# Mutating a minibinder against a PD(D/E)XK endonuclease domain

The target is a PD(D/E)XK endonuclease domain-containing protein from the Parcubacteria group, possibly one domain of the full protein.

Target sequence: MVSKGTQRKGDVAVTRAIASFTEVGWDVALPVSESARYDLIIDTGLELKRVQVKFTSTVEVDLRRIHSNSKGYAIKKYKSKDFDWLYVLKENGDEFLIREDLGGRSTIRPQPKHRLNEEGAAERSATRLEPEGT

Starting binder, 73 residues: NEIFERLVIIFQRQIDHFKRILEELAGSSSSSARRIKRMARYMIRKLKRLKLIAELFAGGEDPRDVPAILRAR

The site follows a target helix, charged around R8, K9 and D11 and largely hydrophobic from V12 to A19, and extends to the target loop at L30 to E34. Binder helix 1 lies near target I18 and A19, helix 2 spans the target helix and loop, and helix 3 reaches target R8.

All structures and changes in binding are computed, and none is confirmed by measurement. Each variant is made from and compared with the incumbent, the best design so far.

## R6K+R49H

As a result of R6K+R49H, predicted affinity decreases. Binder R49 forms a salt bridge with target D11, whereas histidine offers a hydrogen bond and rests against target R8. Binder position 6 loses only a faint contact with target T22. The missing charge pair is the likelier cost, and the starting design remains the incumbent.

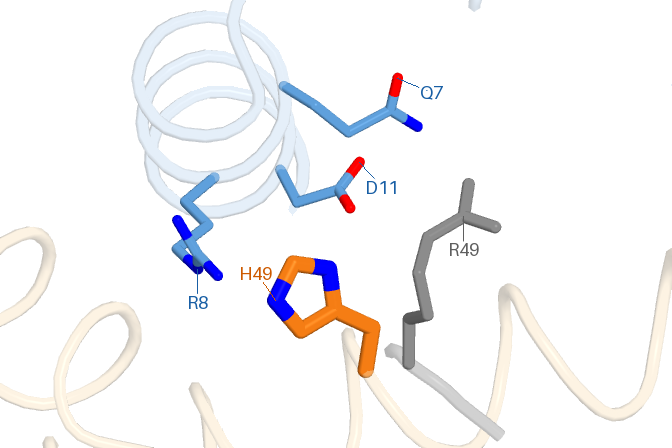
R49H beside target Q7, R8 and D11, with the old side chain gray, the new one orange and target residues blue. Here and below, any dashes link polar atoms that lie close in one sampled model; the discussion ignores those that don't recur across predictions.

## R38F+R49D+F57L

With R38F+R49D+F57L in place, modelled binding falls. Binder F38 gains contact with target E34, but D49 puts a negative charge beside target D11. Binder F57 covers target V12, T15 and R16, while leucine only grazes the last two. Repulsion and lost packing may both contribute.

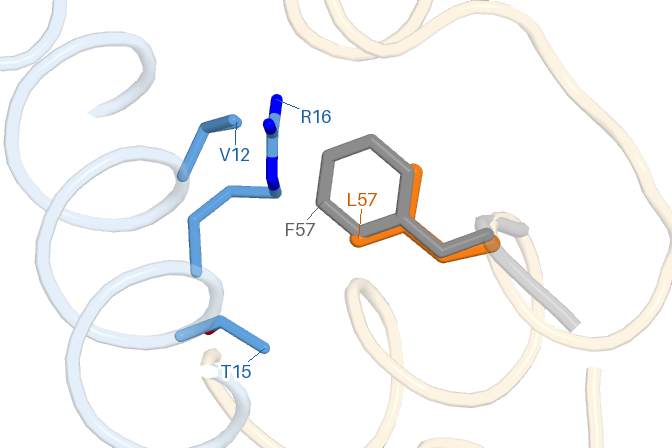
F57L with target V12, T15 and R16.

## M43L+R71H

With M43L+R71H introduced, the binder's computed affinity for the target falls. Binder L43 still meets target V32, but H71 keeps little of the arginine's contact with target R8. Binder Y42, F57 and V66 also lose packing, which may outweigh a new hydrogen bond from binder R64 to the target E91 backbone.

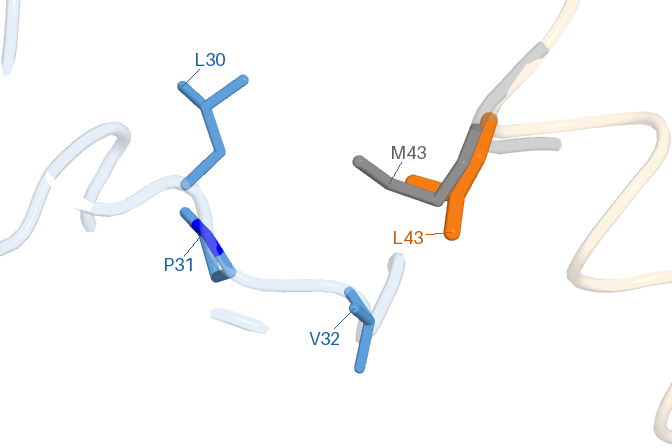
M43L with target L30, P31 and V32.

## F18Y+I53V

As a result of F18Y+I53V, predicted affinity increases. Binder position 18, previously out of contact, now brushes target V32, and the smaller V53 keeps isoleucine's contacts with target D11, V12 and T15. Binder R49 settles against target Q7 and D11, and K46 hydrogen-bonds to the target P31 backbone. Helix 2 may seat more closely, though neither mutation is isolated. Both carry forward in the new incumbent.

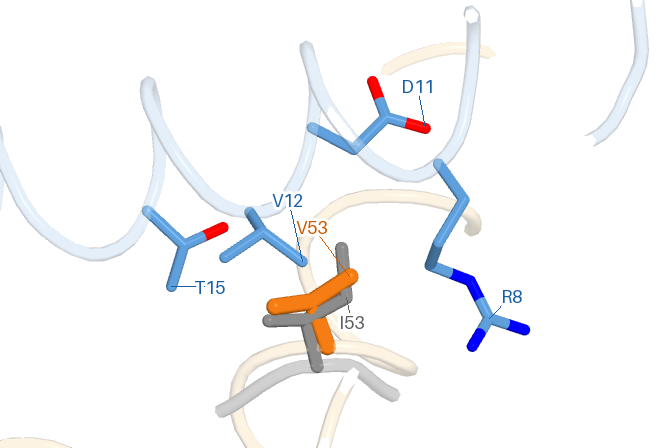
I53V with target R8, D11, V12 and T15.

## F57Y+R64K

With F57Y+R64K in place, expected binding falls. Binder Y57 touches target V12 and R16 as phenylalanine does, without adding a hydrogen bond. K64 gives up light contacts with target R16 and G93. Binder V66 also leaves target L89 and E91, and L70 leaves target K9, suggesting a looser helix 3.

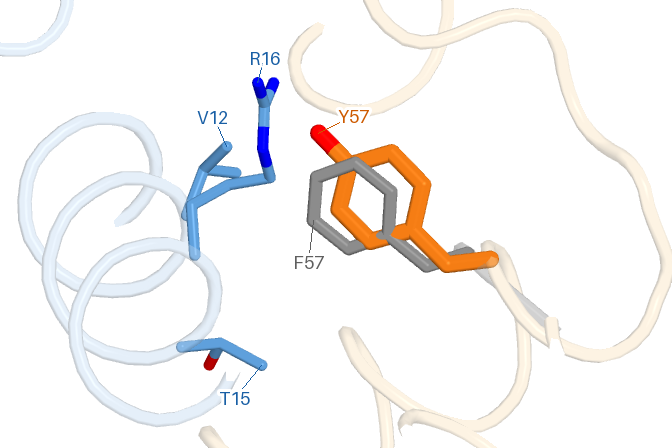
F57Y with target V12, T15 and R16.

## M43F+K46I+L70V

With M43F+K46I+L70V introduced, computed affinity falls sharply. Binder F43 reaches target L30 as well as V32, but I46 cannot supply lysine's hydrogen bond to the target P31 backbone. Shortening binder L70 to valine removes its contacts with target R8, K9 and F55. Losing anchors on separate helices could explain the large drop.

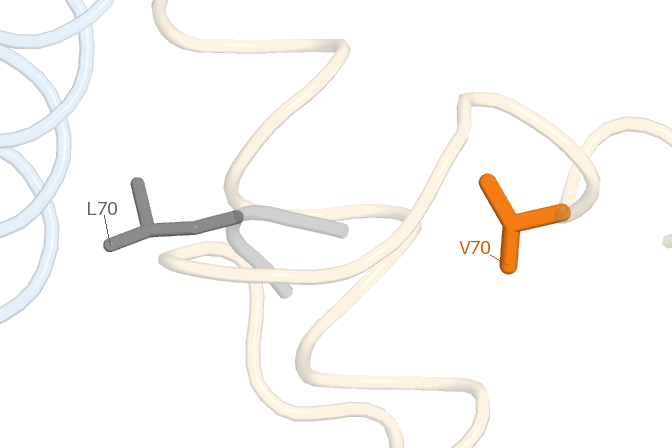
L70V, with the old binder laid onto the new pose and no target residue near enough to draw.

## M39W+L70W

As a result of M39W+L70W, predicted affinity decreases. Binder W39 only skims target V32, where methionine sits snugly. W70 retains target R8 and adds a backbone hydrogen bond to it, but loses target K9 and F55. The bulky rings appear to fit poorly, and a new salt bridge from binder R45 to target E34 does not compensate.

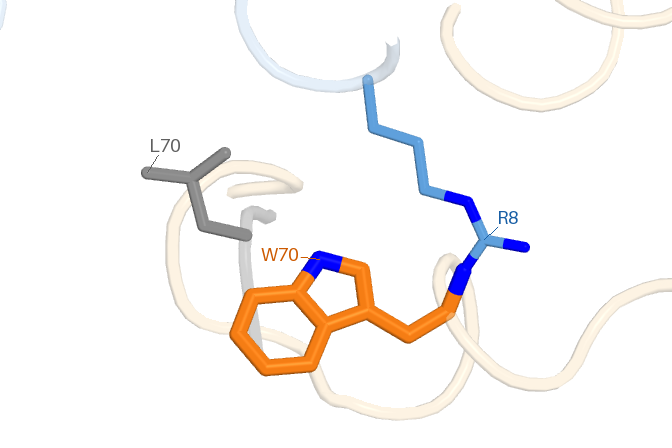
L70W with target R8, the old binder laid onto the new pose.

## Q14M+F57Y+P67L

With Q14M+F57Y+P67L in place, modelled binding rises. Where binder P67 only grazes target E91, leucine nestles against target R8, K9 and F55. The long carbon stems of arginine and lysine can form a hydrophobic surface alongside an aromatic ring, which plausibly suits leucine. Binder M14 newly brushes target L30.

Binder Y57 now hydrogen-bonds to the target V12 backbone and lies against target T15 and R16. That bond is absent in F57Y+R64K, so it seems to depend on context. Although binder K46 loses its bond to target P31, this variant becomes the incumbent and all three mutations carry forward.

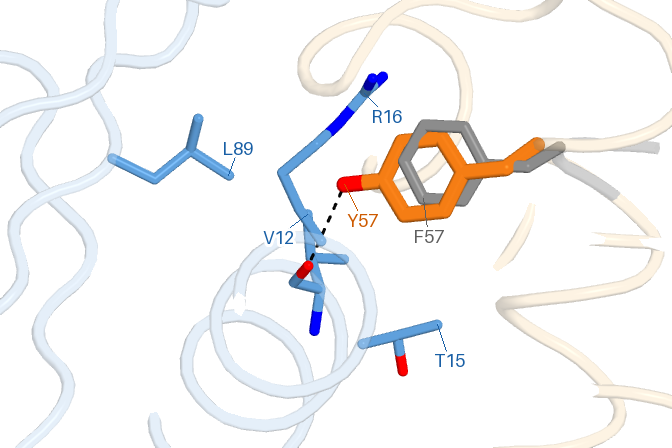
F57Y with target V12, T15, R16 and L89.

## M43A+E61Q+L70M

With M43A+E61Q+L70M introduced, expected affinity falls. Binder A43 still meets target V32, M70 still meets target R8, and Q61 loses a marginal contact with target R16. Binder P63 also leaves target E91. These changes explain little, though alanine probably buries less surface than methionine.

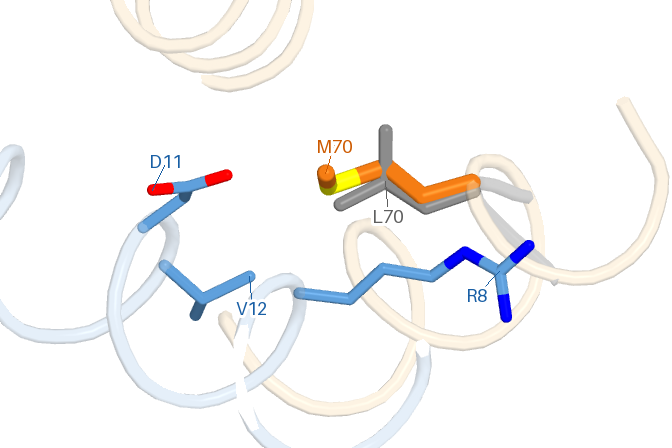
L70M with target R8, D11 and V12.

## Y18L+R49V+L70A

As a result of Y18L+R49V+L70A, predicted affinity decreases. Binder V49 touches target R8 and D11 but can form neither arginine's salt bridge to D11 nor its hydrogen bond to target Q7. Binder L18 loses a light contact with target V32, while A70 stays against target R8. The lost polar bonds are the most plausible cause.

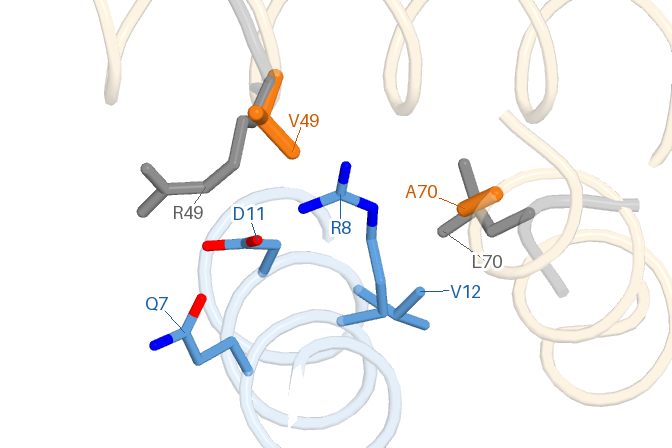
R49V and L70A with target Q7, R8, D11 and V12.

## L50Q+L67M

With L50Q+L67M in place, computed binding falls. Binder L50 rests against target D11 and V14, whereas glutamine only skims target V14, T15, I18 and L30, a mostly nonpolar patch unlikely to satisfy an amide. Binder M67 keeps target R8 and K9 but trades F55 for V12.

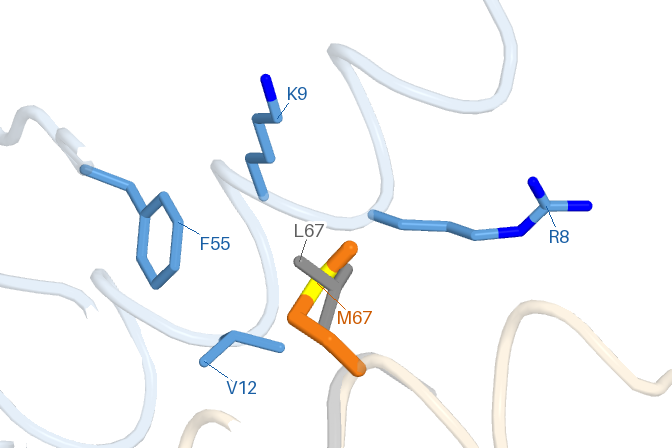
L67M with target R8, K9, V12 and F55.

## Y42W+L50I+A54V

With Y42W+L50I+A54V introduced, modelled affinity falls steeply. Binder W42 adds contact with target S33 and a hydrogen bond to E34, and V54 presses closer to target T15. However, binder I50 loses leucine's close fit to target D11 and V14, and binder R49 and R64 lose their hydrogen bonds to target Q7 and E91, respectively. Branching near the backbone at positions 50 and 54 may shift helix 2.

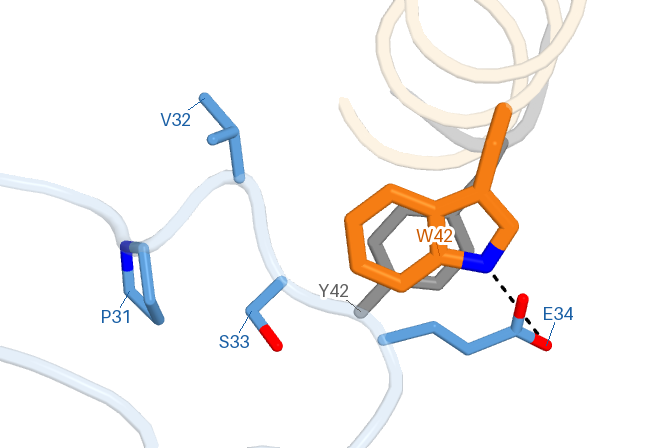
Y42W with target P31, V32, S33 and E34.

## F4L+L70F+R71N

As a result of F4L+L70F+R71N, predicted affinity decreases. Binder F4 spans target T15, R16 and A19, while leucine reaches only A19. Binder F70 adds target V12, and N71 removes a positive charge near target K9. These apparent gains seem outweighed by the reduced coverage and by binder P63 and R64 loosening from target E91.

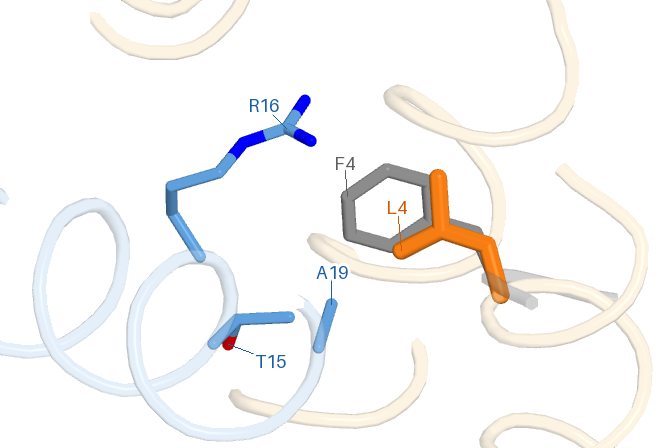
F4L with target T15, R16 and A19.

## L47F+A54L+R64K

With L47F+A54L+R64K in place, expected binding falls. Binder F47 remains marginal at target L30, and L54 makes firmer contact with target T15. K64 lacks the backbone-to-backbone hydrogen bond between binder R64 and target E91. Binder F4 also loses target T15 and F11 loses target I18, so added bulk may displace helix 1.

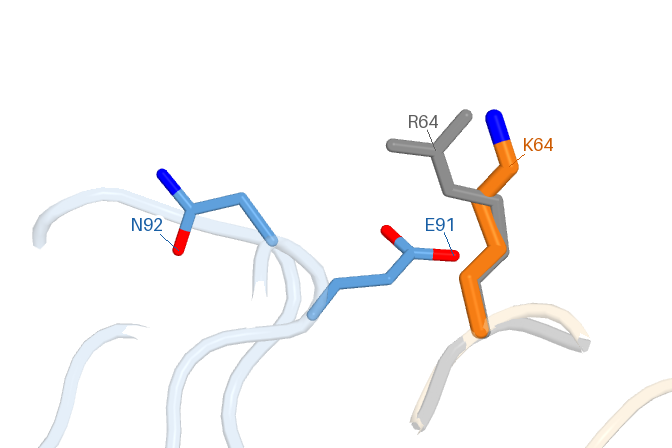
R64K with target E91 and N92.

## V53P+L67G

With V53P+L67G introduced, computed affinity falls. Binder G67 has no side chain to replace leucine against target R8, K9 and F55. P53 exchanges target D11 for V12, and proline may distort helix 2, consistent with binder R49 and Y57 losing their hydrogen bonds to target Q7 and V12.

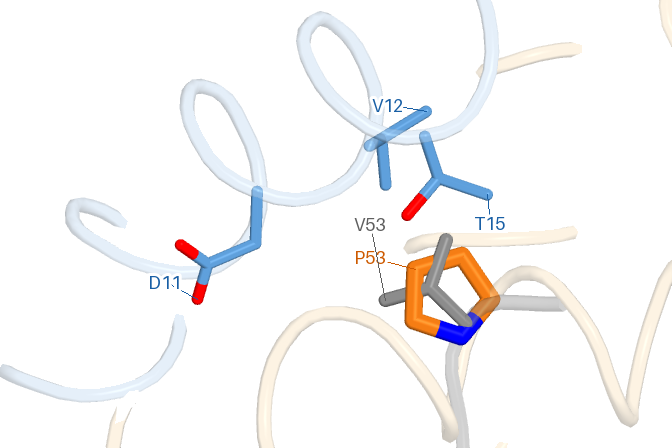
V53P with target D11, V12 and T15.

## M39L+V53L+L67D

As a result of M39L+V53L+L67D, predicted affinity decreases greatly. Binder D67 forms a salt bridge with target R8 but gives up leucine's hydrophobic contacts. L39 hardly reaches target V32. L53 adds target V12, while nearby binder R49 loses target Q7. The new charge pair does not appear to repay these losses.

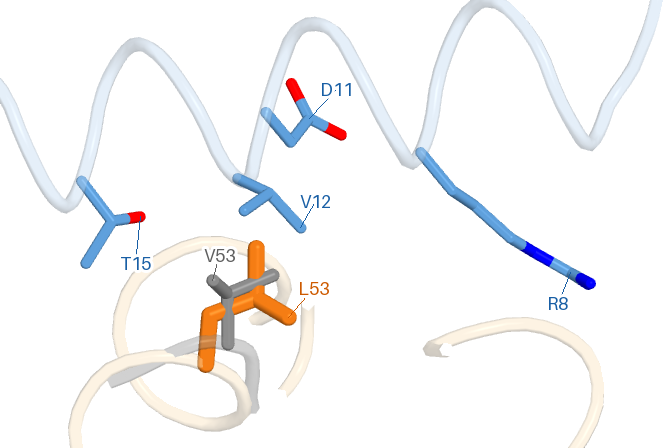
V53L with target R8, D11, V12 and T15.

## The final design and what the target wants

The best design is F18Y+I53V+Q14M+F57Y+P67L, predicted to bind far better than the start, with a confidently modelled interface.

Final sequence: NEIFERLVIIFQRMIDHYKRILEELAGSSSSSARRIKRMARYMIRKLKRLKLVAELYAGGEDPRDVLAILRAR

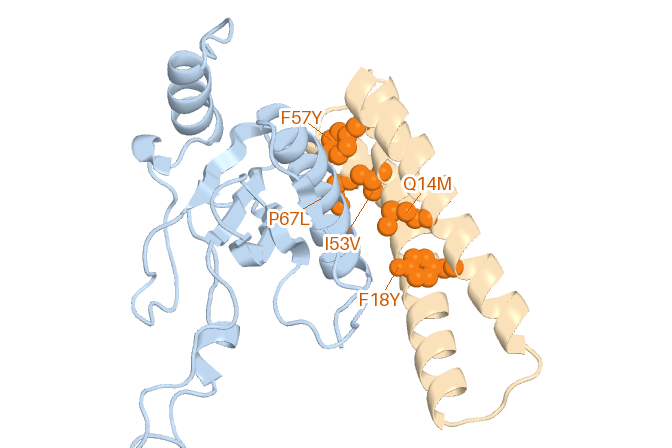
The final complex, with the target pale blue, the binder pale orange and side chains that differ from the start as orange spheres.

Because every variant combines mutations, preferences at single positions are inferences. The predictions favor hydrophobic cover along the target helix: binder I3, F4, L7 and F11 around target I18 and A19, with L50 and a compact V53 over target D11, V14 and T15. Binder M39, Y42 and M43 cover target V32. Leucines at binder 67 and 70 suit the stem of target R8, with L67 also reaching target K9 and F55.

The favored polar anchors are binder R49 against target D11 and Q7, binder Y57 against the target V12 backbone when accompanied by M14 and L67, and the backbone of binder R64 against target E91, supported by binder P63.

On the binder, the predictions argue against replacing R49 or R64, enlarging A54, and placing glutamine or isoleucine at 50, proline at 53, or glycine or aspartate at 67. They favor preserving the fit of all three helices over gaining a local bond at its expense.